Biochemist: How does an antibody grip a surface where acidic and basic side chains sit among exposed hydrophobic groups? That is the problem posed by this DUF4160 domain-containing protein from Negativicutes.

The target sequence: MPKVCQFGKYIIFFWSNEANEPIHVHVCEGTPHADATKIWLDGMVRLAHNKSKIPMRDLNIIMRWLAANRQLIEDKWEKHFRNN

The starting antibody Fv: VH: QVQLQQSDAELVKPGASVKISCKASGYTFTSFSIHWAKQKPEQGLEWIGYIEIGSGTAKYNEKFKGKATLTADKSSSTAYMQLNSLTSEDSAVYFCKRLGISHWGQGTTLTVSS VL: DIQMTQSPASLSVSVGETVTITCRASENIDDVLAWYQQKQGKSPQLLVYAASKLADGVPSRFSGSGSGTQYSLKINSLQSEDFGSYYCQHSFHLPFTFGGGTRLEIK

A model of the two together, with the target as the first chain:
């Protein structure tokens, strides 16, 4: 599973089996796991769920960074799912 | 390759409506929203709104509410913008663009003249 | 609405010069800012995103900088193909407003 980037103690990543969904990322502390927080990037950056219980202060900072870096995330998404 | 192909230039009379199309290819249409922008001659760009293709939800710049209506047809991978009650102030080039900022259509010129 | 004040509106410069274009937001936009180049008769093309990151294929003579409310695009060693219009845009929250544009004319 590809790592998109590291944001402090958080890893931002895609799962391999989500090519048909609207663009999104998963975020959690440490190693990727099934309960990672999910954030939609299609349209406004918005929270799908926060199952890994990232504190709201950190989550807001992460979501603002994602908004600034939509182009980076788009490029990584297309490279990840195009090259299968 | 990602492509956004827009419909041809339009010449219309005041008071009419027009529907501009934006056909997407080279990617999964439902994965990315389509945004629209207006550019009048010798003037800057204005953001009109976007449509989330998957959900069909549209969001608008308040300035364009009532003027523009954004829709999409998933089966043809085509987004649409309808402009109503046209006046000379609506004469412009209109662009569609995919989510983010790197993939733009070629533009559709709208001329509203009496 | 966040207002984007871009300056200068136009300028005329020679090949080889260095140009700086500025964009001021009416409130903090946390680097959620892009720069576009638009050549006459063409669609805008992305130059910079996240205030300072170059888009793929953009020459290194372009650079973006700034934070908070003040942002700049710098073009070092201007080339003849750099003439055209330049726009900033924020996408921090709706509506995603553009700056007024800068027309760059090459002598």
């Amino acid at each position: 599973m590809p790592k998109v980037c590291q944001f402090g103690k958080y890893i931002i990543f895609f799962w391999s089996n989500e090519a048909n969904e609207p663009i999104h990322v998963h975020v959690c502390e440490g190693t990727p796991h099934a309960d990672a927080t999910k954030i939609w990037l299609d349209g406004m950056v918005r929270l799908a769920h926060n199952k890994s219980k990232i504190p709201m202060r950190d989550l807001n900072i992460i979501m603002r960074w994602l908004a600034a870096n939509r182009q980076l995330i788009e490029d990584k998404w297309e490279k990840h799912f195009r090259n299968n | 390759q990602v492509q956004l192909q827009q419909s041809d230039a339009e010449l219309v009379k005041p008071g009419a409506s027009v529907k501009i199309s934006c056909k997407a290819s080279g990617y999964t249409f439902t994965s990315f929203s389509i945004h629209w922008a207006k550019q009048k001659p010798e003037q800057g760009l204005e953001w009109i709104g976007y449509i989330e293709i998957g959900s069909g939800t549209a969001k608008y710049n308040e300035k364009f509410k009532g003027k523009a209506t954004l829709t999409a047809d998933k089966s043809s991978s085509t987004a649409y913008m309808q402009l109503n009650s046209l006046t000379s102030e609506d004469s412009a080039v209109y662009f569609c663009k995919r989510l983010g900022i790197s993939h733009w259509g070629q533009g559709t010129t709208l001329t509203v003249s009496s | 609405d966040i207002q984007m004040t871009q300056s200068p509106a136009s300028l005329s410069v020679s090949v080889g010069e260095t140009v700086t274009i500025t964009c001021r937001a009416s409130e903090n936009i946390d680097d959620v800012l892009a720069w576009y180049q638009q050549k006459q008769g063409k669609s805008p093309q992305l130059l910079v995103y996240a205030a300072s990151k170059l888009a793929d294929g953009v020459p290194s003579r372009f650079s973006g900088s700034g934070s908070g409310t003040q942002y700049s695009l710098k073009i070092n060693s201007l080339q003849s193909e750099d003439f055209g219009s330049y726009y900033c845009q924020h996408s921090f929250h709706l509506p995603f407003t553009f700056g007024g544009g800068t027309r760059l004319e090459i002598k």

Structural biologist: All structures and binding outcomes here are computed, not measured. Numbering runs sequentially along each chain. Antibody residues are marked heavy or light; the rest are the target's.

Biochemist: Does heavy S31V+F32L weaken binding?

Structural biologist: No, predicted binding is about unchanged. Heavy V31 trades a hydrogen bond to the E21 backbone for packing against N20, I23 and W77, while heavy L32 loses W77 and E78. These may cancel out. The starting design stays.

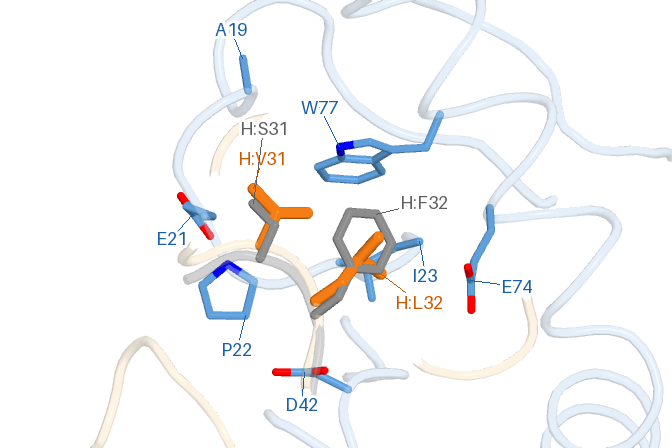
Heavy S31V+F32L near E21, I23 and W77, with old side chains gray, new ones orange and target residues blue. The close-ups each come from a single predicted structure, whose polar contacts are dashed; only those that persist from model to model count as bonds in the text.

Biochemist: Does heavy I53T + light F92L outperform the starting design?

Structural biologist: Yes, it is predicted to, and both substitutions carry forward. Heavy 53 loses a glancing contact with D42, and light 92 now only grazes R64. The contacts don't explain the gain, and neither substitution can claim it alone.

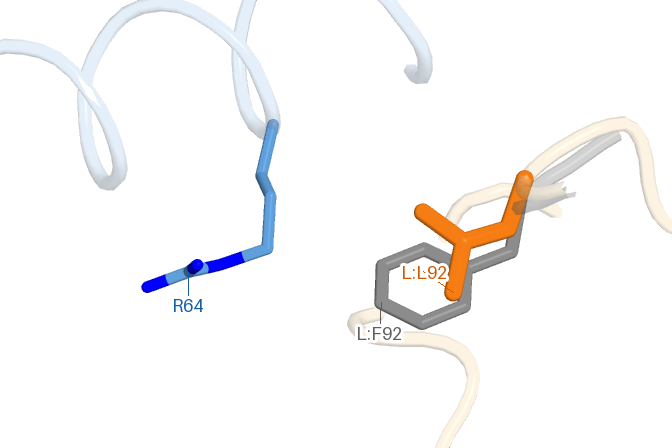
Light F92L beside R64.

Biochemist: With light F96I, would you call the binder stronger or weaker?

Structural biologist: Neither; the prediction is comparable, so it isn't kept. Isoleucine scarcely reaches M44, where the ring rested, and light S91 loses its hydrogen bonds to R70, apparently at little cost.

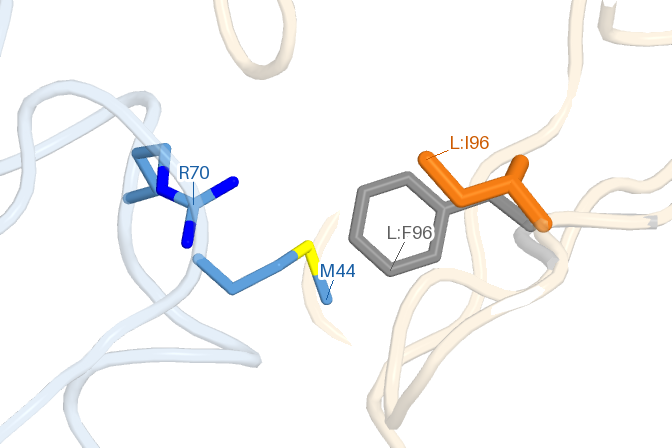
Light F96I with M44 and R70.

Biochemist: Does heavy F32L alone make a weaker binder?

Structural biologist: No, modelled binding holds level. Either side chain lies against I23 and E74, so aromaticity seems dispensable. Phenylalanine stays.

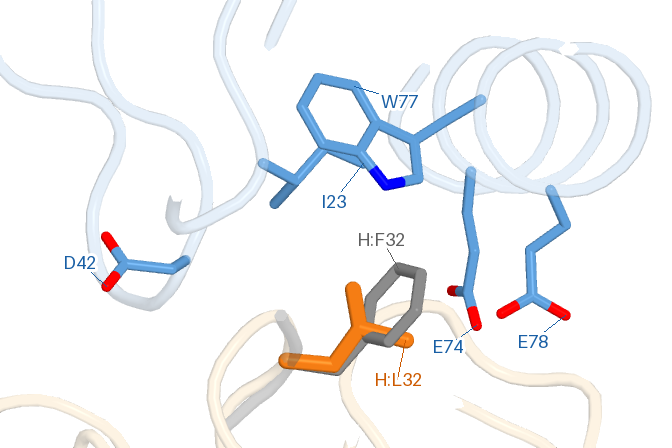
Heavy F32L near I23 and E74.

Biochemist: Does heavy E52D outperform the best design so far?

Structural biologist: No, it is predicted to underperform and is dropped. The salt bridge to R46 survives, but the shorter acid sits near D42, probably repelling it. Heavy Y50 also loses its hydrogen bond to the M44 backbone.

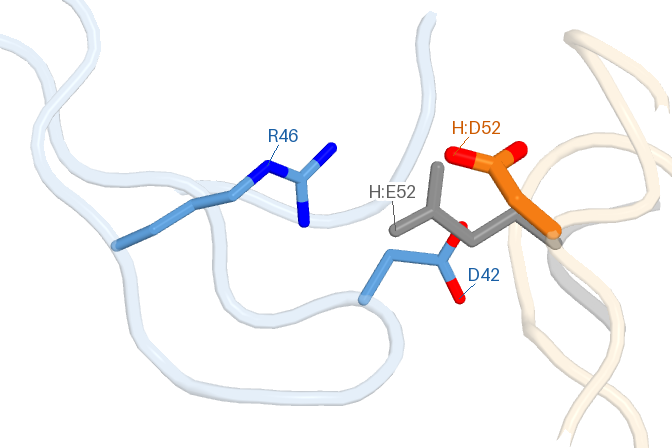
Heavy E52D with D42 and R46.

Biochemist: Would heavy F32W be stronger or weaker?

Structural biologist: Weaker, by prediction, so it is set aside. Tryptophan keeps I23 and E74 and adds W77, so lost contacts aren't the explanation. Perhaps the larger ring is awkward to accommodate.

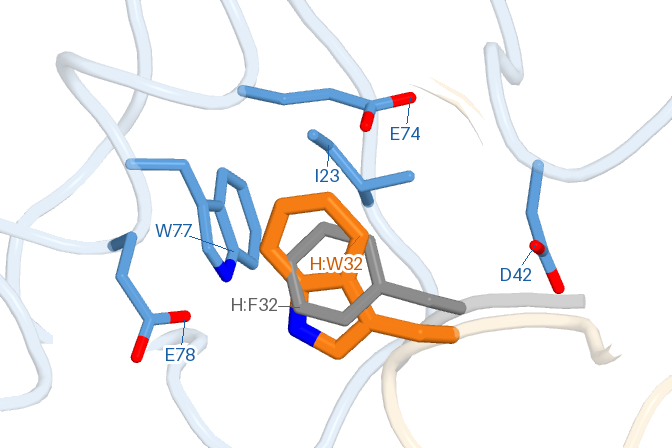
Heavy F32W among I23, E74 and W77.

Biochemist: Does light S91L weaken binding?

Structural biologist: No, computed binding is much the same, and serine remains. The hydroxyl's hydrogen bond to R70 goes, while the backbone's persists. Light F96 leaves M44, but new heavy-chain packing against Q71 and E74 may compensate.

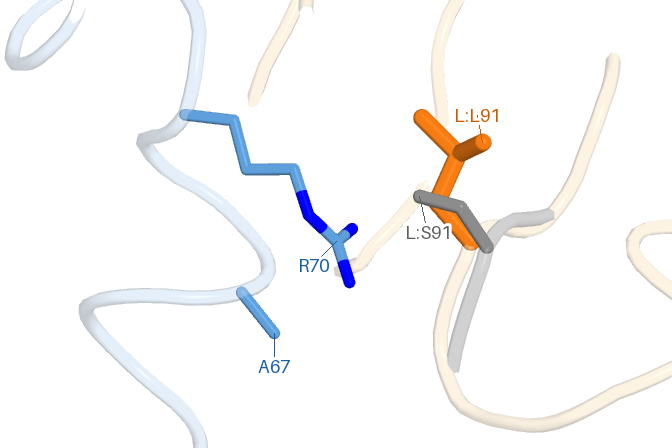
Light S91L beside A67 and R70.

Biochemist: Does heavy T28N + heavy S31D + light Y49L beat the best design so far?

Structural biologist: No, predicted binding is far worse, and none is kept. Previously heavy T28 brushed A19, heavy S31 hydrogen-bonded to the E21 and I23 backbones, and light Y49 lay against Q71. The variant cannot be placed reliably, so repulsion between heavy D31 and E21 is only a guess.

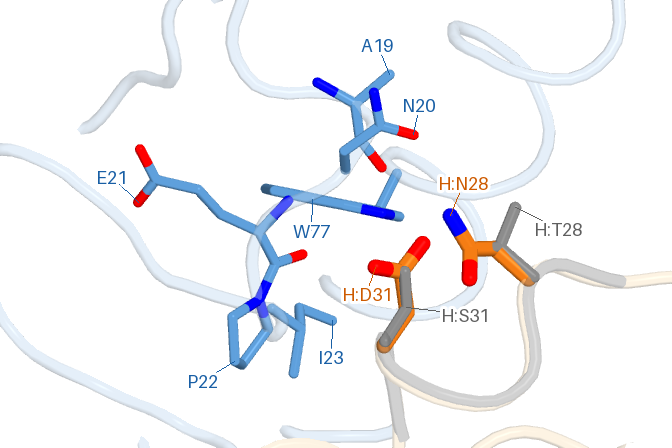
Heavy T28N+S31D laid onto the earlier design's pose, near A19, E21 and I23.

Biochemist: And light Y49L alone: stronger or weaker?

Structural biologist: Weaker in the model, so tyrosine stays. Leucine still meets Q71, but light L46 no longer does. The broad ring may help organize this framework patch against the target helix.

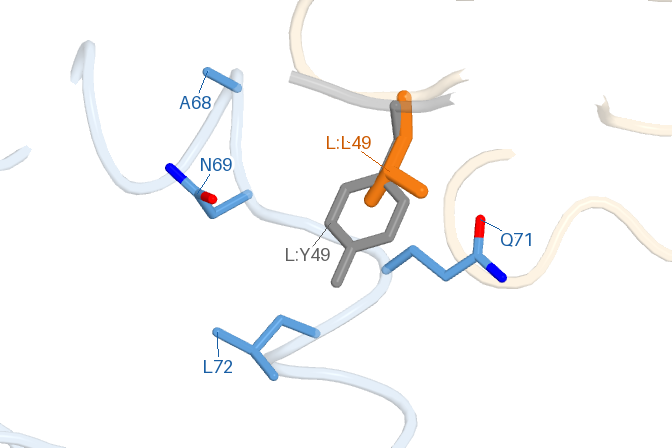
Light Y49L near N69, Q71 and L72.

Biochemist: Does heavy L99R make a weaker binder?

Structural biologist: Yes, it is predicted weaker and dropped. Leucine only skimmed its neighbors, including D42, G43 and R70. Arginine presses against R70, and pairing those positive charges is probably unfavorable.

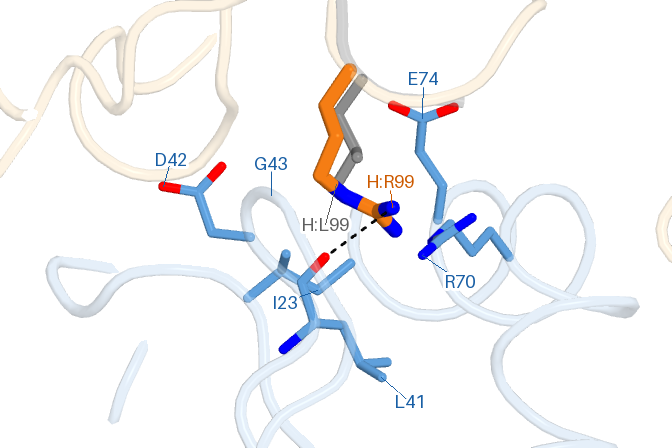
Heavy L99R among D42, G43 and R70.

Biochemist: Does light K53N outperform the best design so far?

Structural biologist: No, they are expected to bind alike, and lysine stays. Its hydrogen bond to N69 gives way to a faint contact, suggesting that bond contributes little.

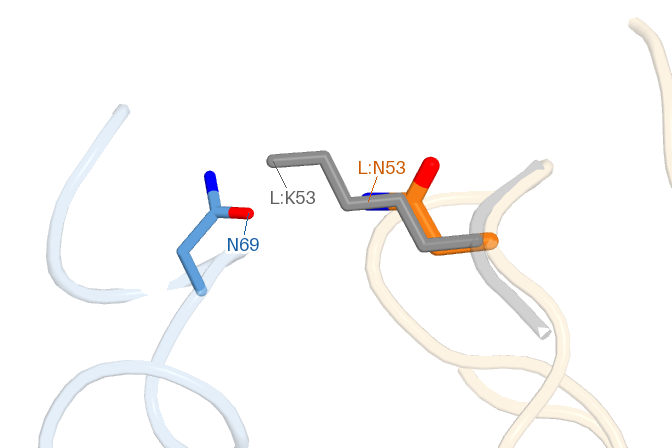
Light K53N beside N69.

Biochemist: Would you call heavy Y50F + light Y49D + light A50I stronger or weaker?

Structural biologist: Far weaker, as predicted, and all are discarded. No trustworthy binding arrangement emerges. Phenylalanine lacks the hydroxyl that heavy Y50 offered the M44 backbone, aspartate replaces the ring against Q71, and isoleucine may crowd A68 where alanine fitted. Any of these could contribute.

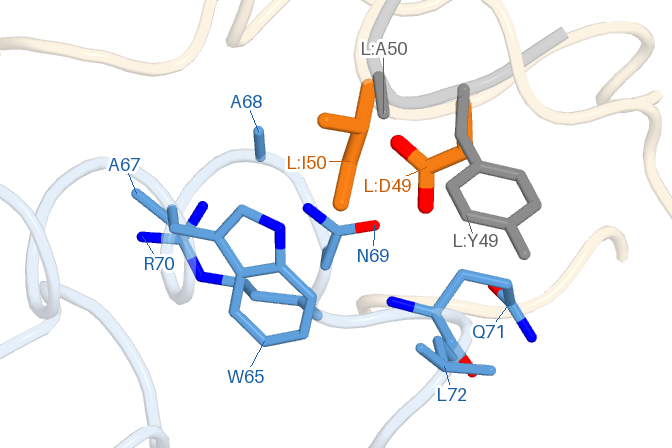
Light Y49D+A50I laid onto the earlier design's pose, near A68 and Q71.

Biochemist: Does heavy R98L + light V32L weaken binding?

Structural biologist: Yes, predicted binding falls sharply, so neither is kept. Leucine cannot replace the salt bridges from heavy R98 to E74 and E78, and extra bulk at light 32 might disturb packing against A67 and A68. The variant's placement is too uncertain to describe new contacts, and the two effects can't be separated.

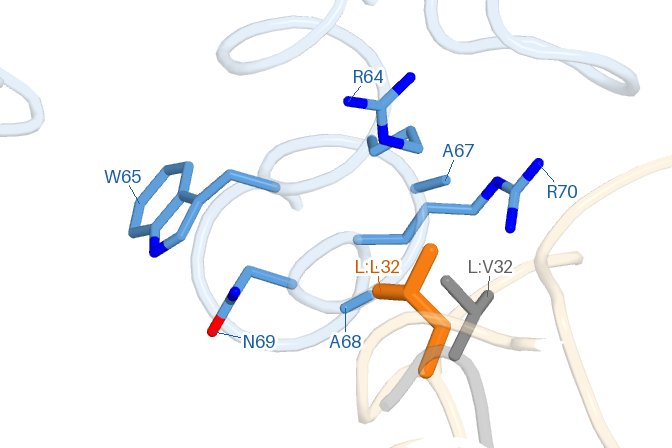
Light V32L laid onto the earlier design's pose, near A67 and A68.

Biochemist: Does heavy I101F outperform the best design so far?

Structural biologist: Yes, it is predicted to bind better and carries forward. Its backbone still hydrogen-bonds to Q71, and the ring adds packing against R70 and Q71, whose long side chains plausibly suit a flat surface. Heavy S102 gains a hydrogen bond to Q71, though heavy S31 loses one to E21.

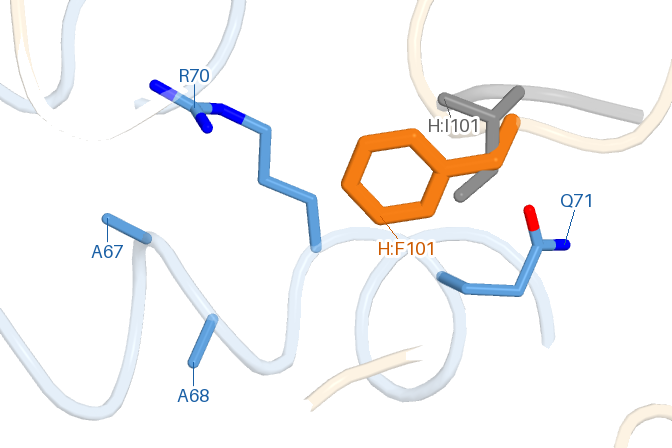
Heavy I101F with R70 and Q71.

Biochemist: Would heavy T28I+E52R+L99D be stronger or weaker?

Structural biologist: Stronger, by prediction, and all are kept. Heavy I28 now brushes A19. Heavy 52 switches its salt bridge from R46 to D42, while lying against R46 despite their like charges. Heavy D99 retains contact with D42 and adds a hydrogen bond to the G43 backbone; heavy S33 shifts its hydrogen bonding from D42 to G43. This loop may be better matched overall, but no single substitution earns the credit.

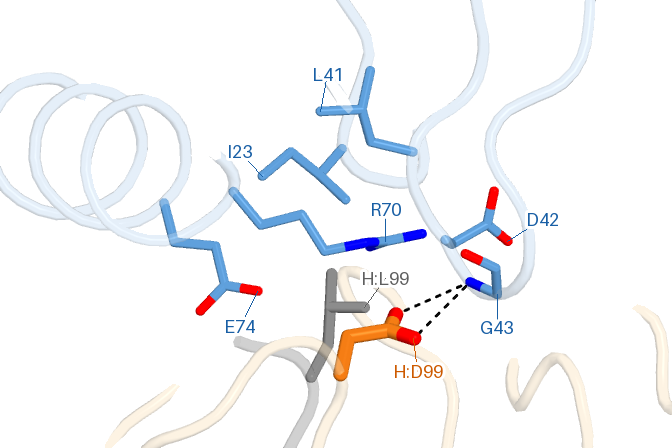
Heavy L99D among D42, G43 and R70.

Biochemist: Which design is best overall?

Structural biologist: That one, predicted to bind far better than the start, with a confidently modelled interface. It carries heavy T28I+E52R+I53T+L99D+I101F and light F92L.

Its sequence: VH: QVQLQQSDAELVKPGASVKISCKASGYIFTSFSIHWAKQKPEQGLEWIGYIRTGSGTAKYNEKFKGKATLTADKSSSTAYMQLNSLTSEDSAVYFCKRDGFSHWGQGTTLTVSS VL: DIQMTQSPASLSVSVGETVTITCRASENIDDVLAWYQQKQGKSPQLLVYAASKLADGVPSRFSGSGSGTQYSLKINSLQSEDFGSYYCQHSLHLPFTFGGGTRLEIK

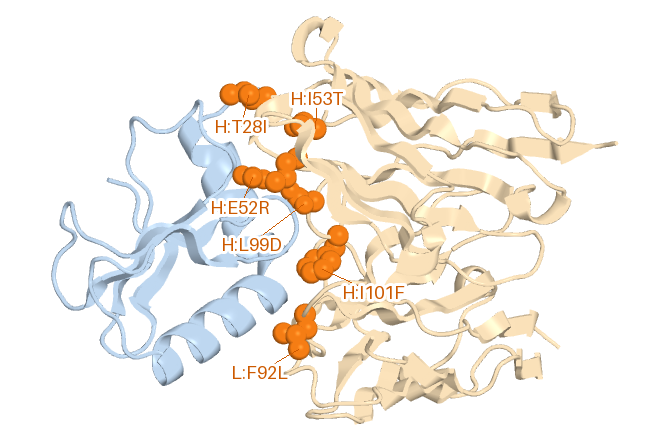
The whole final complex, with the target pale blue, the binder pale orange and side chains that differ from the start as orange spheres.

Biochemist: So what does this target want from a binder?

Structural biologist: The predictions favor aromatic rings at heavy 101 and light 49, against the helix around Q71. At the D42–G43 loop they favor heavy R52 and heavy D99, though only as part of a combination. Heavy 32 accepts phenylalanine or leucine against I23 and E74.

They also support keeping heavy R98 for E78, heavy Y50 for the M44 backbone, and compact light V32 and light A50 against A68, although that evidence comes from grouped substitutions. Light 53, 91 and 96 seem more forgiving. The substitutions to avoid, as modelled, are tryptophan at heavy 32, aspartate at heavy 52, arginine at heavy 99 and leucine at light 49.